Antibody Fv variants against a bAvd-like domain-containing protein

A phenylalanine near the C terminus of the target, a bAvd-like domain-containing protein from Bacteria candidate phyla, marks a largely helical site that also includes a tryptophan and several lysines. The binder is an antibody Fv. All structures here are modeled, and every effect on binding is a prediction drawn from them, not a measurement.

Target sequence: MNNLDIPILQKTYELCKLFHQYSEKFPKKDRFTIGQRCENHILILLESVIYASKSAKDNKARLLFEISVKLDTLKILIRLLKEVKTIDLKQYAHLEECVFEIGKMLGGWIKFVH

Starting design: VH: EVQLVQSGAEVKKPGSSVKVSCKASGGSLLDFLLSWVRQAPGQGLEWMGGIIPALDDTNYAQKFQGRVTITADESTSTAYMELSSLRSEDTAVYYCARAPPDYPVFLDSWGQGTLVTVSS VL: NFMLTQPHSVSESPGKTVTISCTRSSGSIGDYNVYWYQQRPGSAPTTVIYRNTNRFSGVPDRFSGSIDSSSNSASLTISGLKTEDEADYYCQSDGDSETMIVFGGGTKLTVL

Predicted structure:
Amino acid sequence: MNNLDIPILQKTYELCKLFHQYSEKFPKKDRFTIGQRCENHILILLESVIYASKSAKDNKARLLFEISVKLDTLKILIRLLKEVKTIDLKQYAHLEECVFEIGKMLGGWIKFVH
Amino acid sequence: EVQLVQSGAEVKKPGSSVKVSCKASGGSLLDFLLSWVRQAPGQGLEWMGGIIPALDDTNYAQKFQGRVTITADESTSTAYMELSSLRSEDTAVYYCARAPPDYPVFLDSWGQGTLVTVSS
Amino acid sequence: NFMLTQPHSVSESPGKTVTISCTRSSGSIGDYNVYWYQQRPGSAPTTVIYRNTNRFSGVPDRFSGSIDSSSNSASLTISGLKTEDEADYYCQSDGDSETMIVFGGGTKLTVL
């Protein structure tokens, strides 16, 4: 199975791409500090989604909860980037939209495995 | 638009099993969640369980846990529902229905139904 | 012991308005989404209303959905009744720990 065929994974991958594109224009000090931290967090989110998709059913509920915590953390990191002006309001809105859609898919998956 | 096409009617004896197929045509099974719902003659709709084919994750209603098995074959875009230890009360029309990933309880498209008759 | 209760049958004349209720036995109806399906004899169900109030594609705007928190119920309202509206109607919502999806018992609409 191609992991990019899974809708939540596809959307998370798109978030990775979008953030990477924005990070190219970050001030150098932000790119290698808070920007890098946020990008690494998004990559960990992507890895966690893949891991959960391949895990046994009896572990999935716990793994999905852990992903929900990572997603909440990501919302905070993206807000931080906006508040310190590393990203503008348009970039913030686009990233938040992606996170919101990932959150809806995650919520559906959590409901399904319970 | 994606259509769900089910296998034909079956007549089964008590104690046997039935396996009903549901093929997605015009699209990919991997983009959706699939549910199985049955309807006994003259009765209402009853959810049996479902599968997220891309993840091979299943959820079964407690009533059917242990008797129902739901699977998917992504290479043929076909899902299956197998119900074991059949009895006369299992006589019903069995539907597959699909849901979008973000609203798993919303059954937005239905197959045509498969009549399973359990008699001796 | 969660249930969705619908009237067994309703009837009304062409051109009139009918309302079919769906009452949730436990939990607040406002905390969940309600879906409505139409089933004609011999056919699979089709979607009418999703997520409480949204008409599915192709559904005439004489069909509407609503939620009443005071009675803990959802309603499907059909105005300007036509003979082709004669069908069974099912509400559906999120279930509980025993089942992810629960349907109401269904309501047979007769258009006289």

Binder residues carry the prefix HC (heavy chain) or LC (light chain) and are numbered sequentially along each chain, not by an antibody scheme. At the start, target Phe112 is surrounded by HC Leu33, HC Ile52, HC Asp57, HC Asn59 and LC Met100. Target Lys60, Lys104 and Lys111 form salt bridges with HC Asp57, HC Asp102 and LC Asp94, respectively. Each design is made from, and compared with, the best one so far, called the incumbent.

(1) HC p.Gly50Glu, in CDR-H2, is predicted to impair binding. The glycine only grazes target Phe112, and the variant cannot be placed reliably on the target. A glutamate probably lacks room here, or brings an unpaired charge close to the aromatic ring. The starting design remains the incumbent.

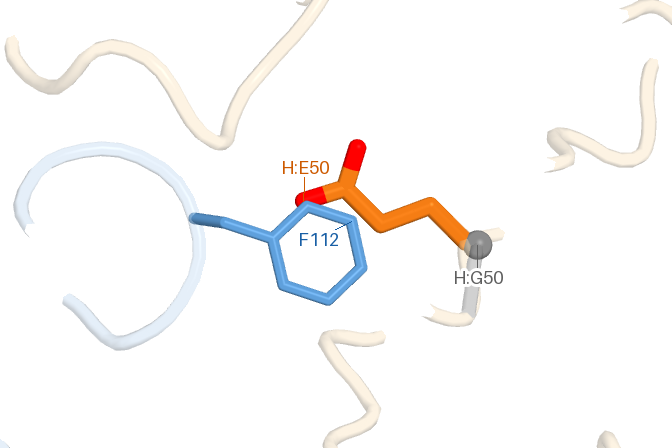
HC p.Gly50Glu, overlaid on the incumbent's pose near target Phe112, with the old residue in gray, the new one in orange and target residues in blue. These views use one predicted model apiece and draw its polar contacts as dashes; the description keeps to bonds found in a majority of the models.

(2) With HC p.Leu55Asp, also in CDR-H2, reduced affinity is expected. The leucine rests against target Ile6, Ser53 and Trp109, a mostly nonpolar patch. No dependable pose emerges for the variant, but a short, charged side chain would plausibly cover this patch poorly and be costly to strip of water. The edit is dropped.

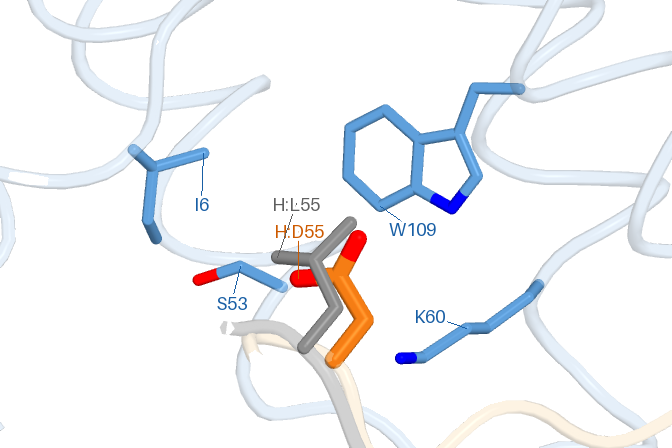
HC p.Leu55Asp, overlaid on the incumbent's pose, with target Ile6, Ser53, Lys60 and Trp109.

(3) LC p.Met100Leu, in CDR-L3, is predicted to leave binding essentially unchanged. Methionine contacts target Phe112, and leucine keeps that contact while also reaching target Lys111. Either hydrophobic side chain seems adequate, and the added contact brings no evident benefit. The incumbent stands.

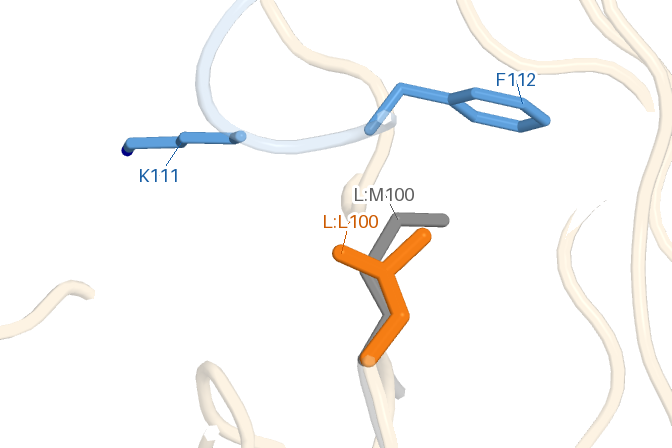
LC p.Met100Leu beside target Lys111 and Phe112.

(4) Together, HC p.Thr58Ile in CDR-H2 and LC p.Asp94Thr in CDR-L3 are expected to reduce affinity. In the incumbent, the backbone of HC Thr58 hydrogen-bonds to target Lys57, and LC Asp94 pairs with target Lys111. Threonine cannot supply that salt bridge, but the variant's placement is uncertain and neither edit is tested alone, so the loss cannot be assigned. Neither is kept.

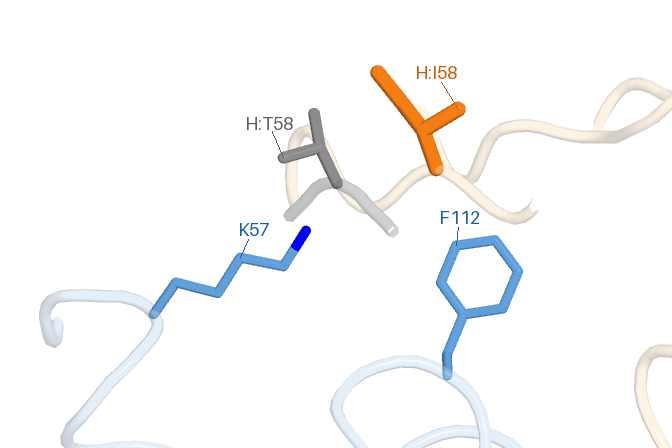
HC p.Thr58Ile with target Lys57 and Phe112.

(5) In CDR-H3, HC p.Pro101Gly is predicted to impair binding. The proline lies against target Pro7, whereas the glycine variant has no well-defined bound arrangement. Removing the side chain gives up nonpolar surface and may also loosen the loop. The edit is set aside.

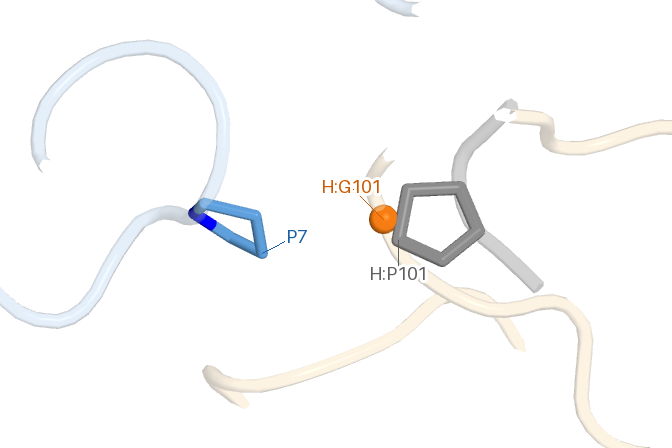
HC p.Pro101Gly opposite target Pro7.

(6) The pairing of HC p.Asp102Lys in CDR-H3 with LC p.Asp94Ile is expected to reduce affinity. The original aspartates form salt bridges with target Lys104 and Lys111, respectively. The new contacts cannot be read with confidence, although removing both negative charges and adding a positive one plausibly suits this lysine-rich surface poorly. The share of each edit is unknown, and the incumbent is retained.

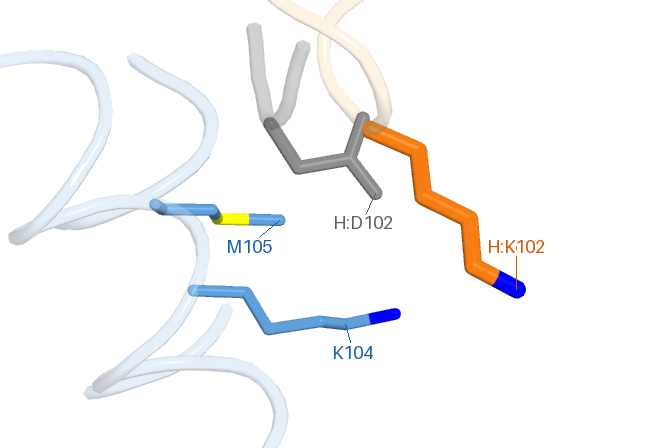
HC p.Asp102Lys, overlaid on the incumbent's pose, with target Lys104 and Met105.

(7) HC p.Pro101Leu is predicted to improve binding greatly. Leucine meets target Pro7 just as proline does, so the contacts alone do not explain the size of the gain. A longer hydrophobic side chain may fit more closely, or the loop may settle better without the proline ring. Given the result with glycine, backbone freedom alone is unlikely to suffice. This design becomes the incumbent.

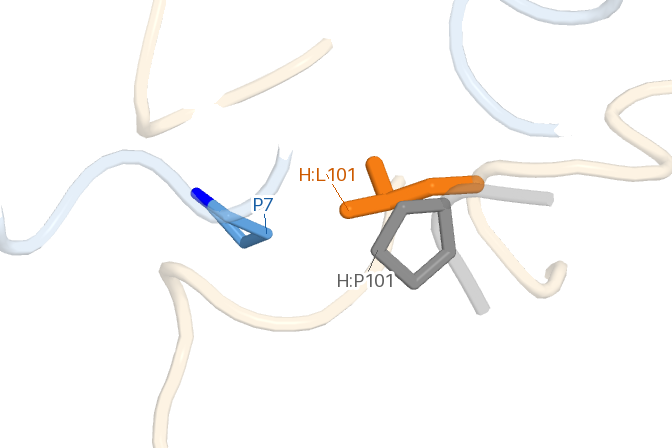
HC p.Pro101Leu opposite target Pro7.

(8) Combining HC p.Leu55Phe with LC p.Met100Leu is expected to enhance affinity. HC Phe55 keeps the contacts with target Ile6, Ser53 and Trp109, LC Leu100 touches target Lys111 as well as Phe112, and HC Asp57 gains a contact with target Val113. Because the LC edit alone is neutral in design 3, the phenylalanine is the likelier source of the gain, although the background now differs. Its broad ring may cover the nonpolar patch more fully. Both edits are carried forward.

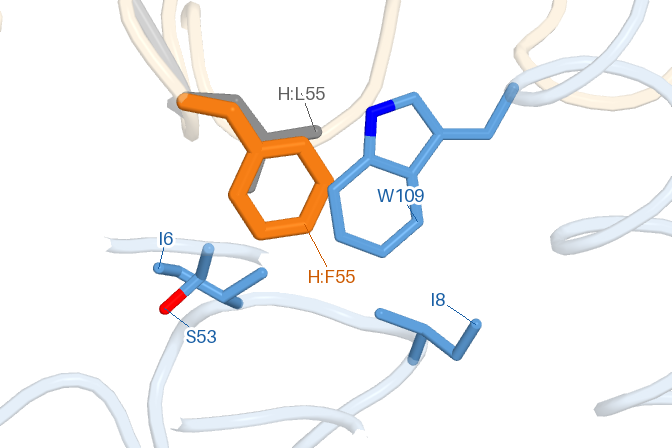
HC p.Leu55Phe among target Ile6, Ile8, Ser53 and Trp109.

(9) For HC p.Asn59Phe, in CDR-H2, the prediction is severely impaired binding. The asparagine both leans on target Phe112 and hydrogen-bonds to its backbone. The variant yields no trustworthy pose, but phenylalanine cannot make that side-chain bond and may be too bulky for the space. The asparagine stays.

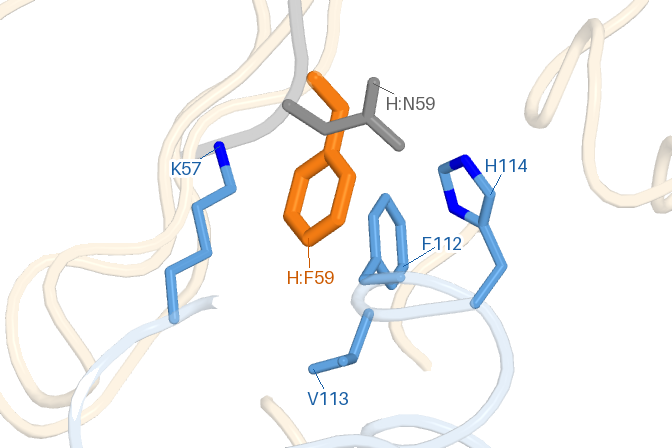
HC p.Asn59Phe with target Lys57, Phe112, Val113 and His114.

(10) HC p.Asp57Ser, in the same loop, is expected to reduce affinity. Aspartate forms a salt bridge with target Lys60, hydrogen-bonds to target Trp109 and contacts target Phe112 and Val113. Serine preserves the hydrogen bond and the phenylalanine contact but loses the salt bridge and the valine contact, which suggests that a small polar group does only part of the job. The incumbent is unchanged.

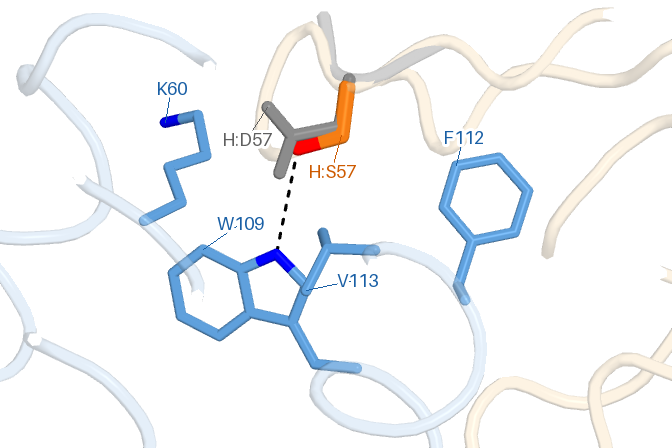
HC p.Asp57Ser with target Lys60, Trp109, Phe112 and Val113.

(11) In CDR-H1, HC p.Leu33Ile is predicted to improve binding. Both isomers sit against target Phe112, so no new partner accounts for the difference. Isoleucine branches closer to the backbone and may present a better-matched shape to the ring. The edit joins the incumbent.

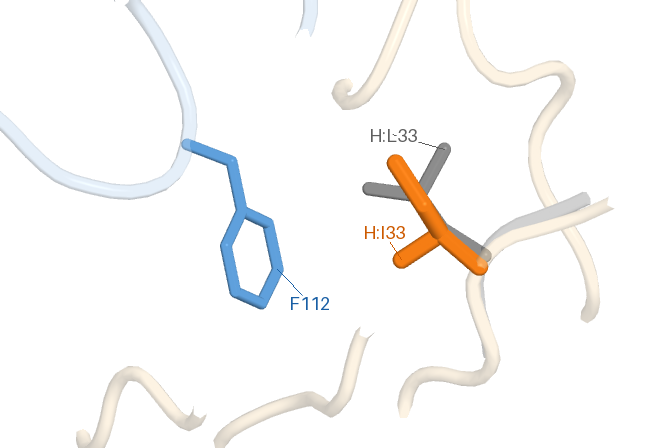
HC p.Leu33Ile beside target Phe112.

(12) HC p.Asp57Leu is expected to reduce affinity sharply. Leucine still touches target Lys60, Phe112 and Val113, but makes neither the salt bridge nor the hydrogen bond to target Trp109. Elsewhere, HC Ile52 gains contact with target Trp109 and HC Asp56 with target Lys57, while HC Pro104 loses target Lys111. The larger penalty than with serine is consistent with the loss of both polar interactions. The edit is not kept.

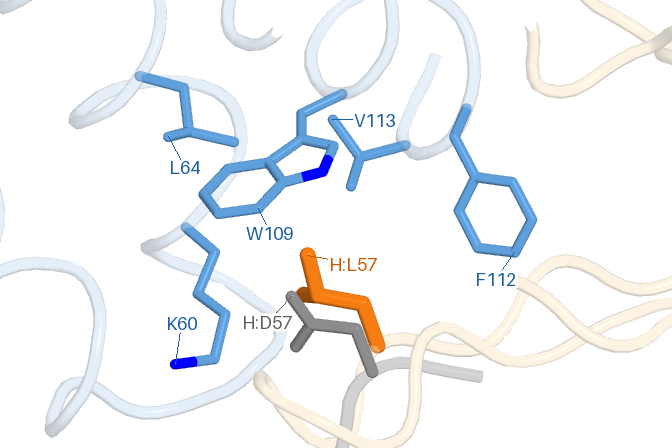
HC p.Asp57Leu with target Lys60, Leu64, Trp109, Phe112 and Val113.

(13) With HC p.Tyr103Asp, in CDR-H3, enhanced affinity is expected. Neither residue makes persistent contact with the target, so direct interactions offer no explanation. Longer-range attraction to the site's lysines, or an effect on loop conformation, is possible. This design becomes the incumbent.

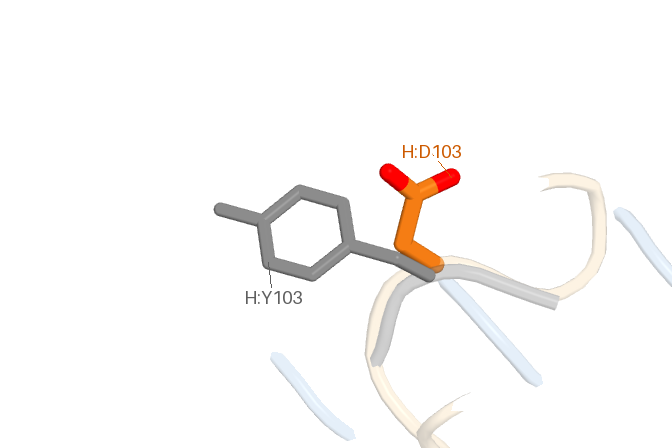
HC p.Tyr103Asp, with no target residue near enough to be drawn.

(14) Introduced together, HC p.Thr58Ile and HC p.Pro104Trp are predicted to impair binding severely. HC Ile58 only brushes target Lys57 and Phe112, and the backbone hydrogen bond to that lysine is gone. In CDR-H3, HC Pro104 lies against target Gly108, Lys111 and Phe112, whereas tryptophan retains only the first two. HC Leu101 also loses a contact with target Met105. The large indole may displace the loop, but the two edits cannot be separated, and both are discarded.

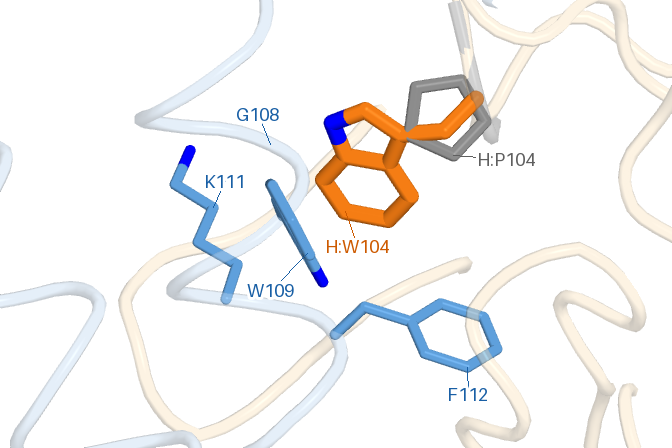
HC p.Pro104Trp, with the previous binder overlaid on the new pose, near target Gly108, Trp109, Lys111 and Phe112.

(15) HC p.Asp57Met is expected to reduce affinity. Methionine lies along target Lys57, Lys60 and Val113, without the aspartate's salt bridge, hydrogen bond or contact with target Phe112. HC Phe55 also leaves target Ile6, gaining contacts with target Ala52 and Lys60 and a backbone hydrogen bond to the latter. These changes may partly offset the lost polar interactions, which would fit a milder penalty than with leucine. The incumbent stands.

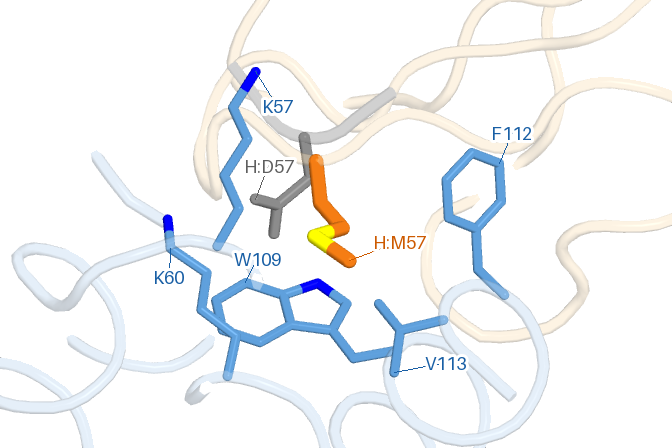
HC p.Asp57Met with target Lys57, Lys60, Trp109, Phe112 and Val113.

Design 13 is the best overall and is predicted to bind far better than the starting design, with a confidently modeled interface. It carries HC p.Leu33Ile, HC p.Leu55Phe, HC p.Pro101Leu, HC p.Tyr103Asp and LC p.Met100Leu.

Final design: VH: EVQLVQSGAEVKKPGSSVKVSCKASGGSLLDFILSWVRQAPGQGLEWMGGIIPAFDDTNYAQKFQGRVTITADESTSTAYMELSSLRSEDTAVYYCARAPLDDPVFLDSWGQGTLVTVSS VL: NFMLTQPHSVSESPGKTVTISCTRSSGSIGDYNVYWYQQRPGSAPTTVIYRNTNRFSGVPDRFSGSIDSSSNSASLTISGLKTEDEADYYCQSDGDSETLIVFGGGTKLTVL

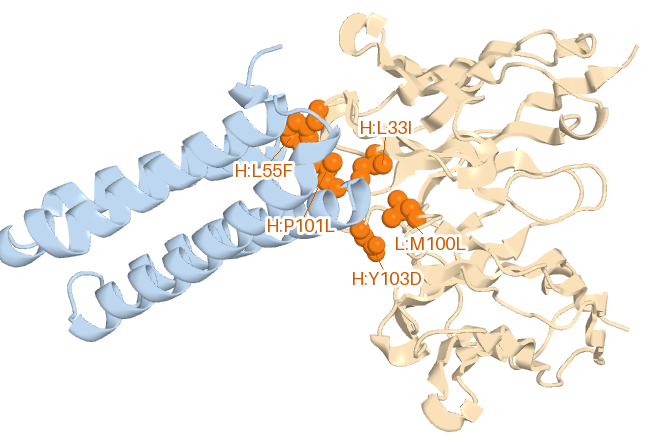
The final complex, with the target in pale blue, the binder in pale orange and side chains that differ from the start as orange spheres.

For this target, the predictions favor well-fitted hydrophobic side chains in three places. Around target Phe112, they prefer isoleucine to leucine at HC 33 and accept leucine or methionine at LC 100. On the patch formed by target Ile6, Ile8, Ser53 and Trp109, they favor a large nonpolar residue at HC 55, probably phenylalanine over leucine. Against target Pro7 and Met105, they favor leucine at HC 101, which gives the largest predicted gain.

Among polar positions, the predictions favor aspartate at HC 57, which engages both target Lys60 and Trp109, and asparagine at HC 59 for the backbone of target Phe112. Aspartate is also preferred to tyrosine at HC 103, despite lacking a steady partner. Evidence from paired edits only supports keeping HC Thr58, HC Asp102, HC Pro104 and LC Asp94. The changes to avoid, by these predictions, are acidic residues at HC 50 or HC 55, glycine at HC 101, loss of the carboxylate at HC 57, and hydrophobic bulk in place of the hydrogen-bonding side chains at HC 57 and HC 59.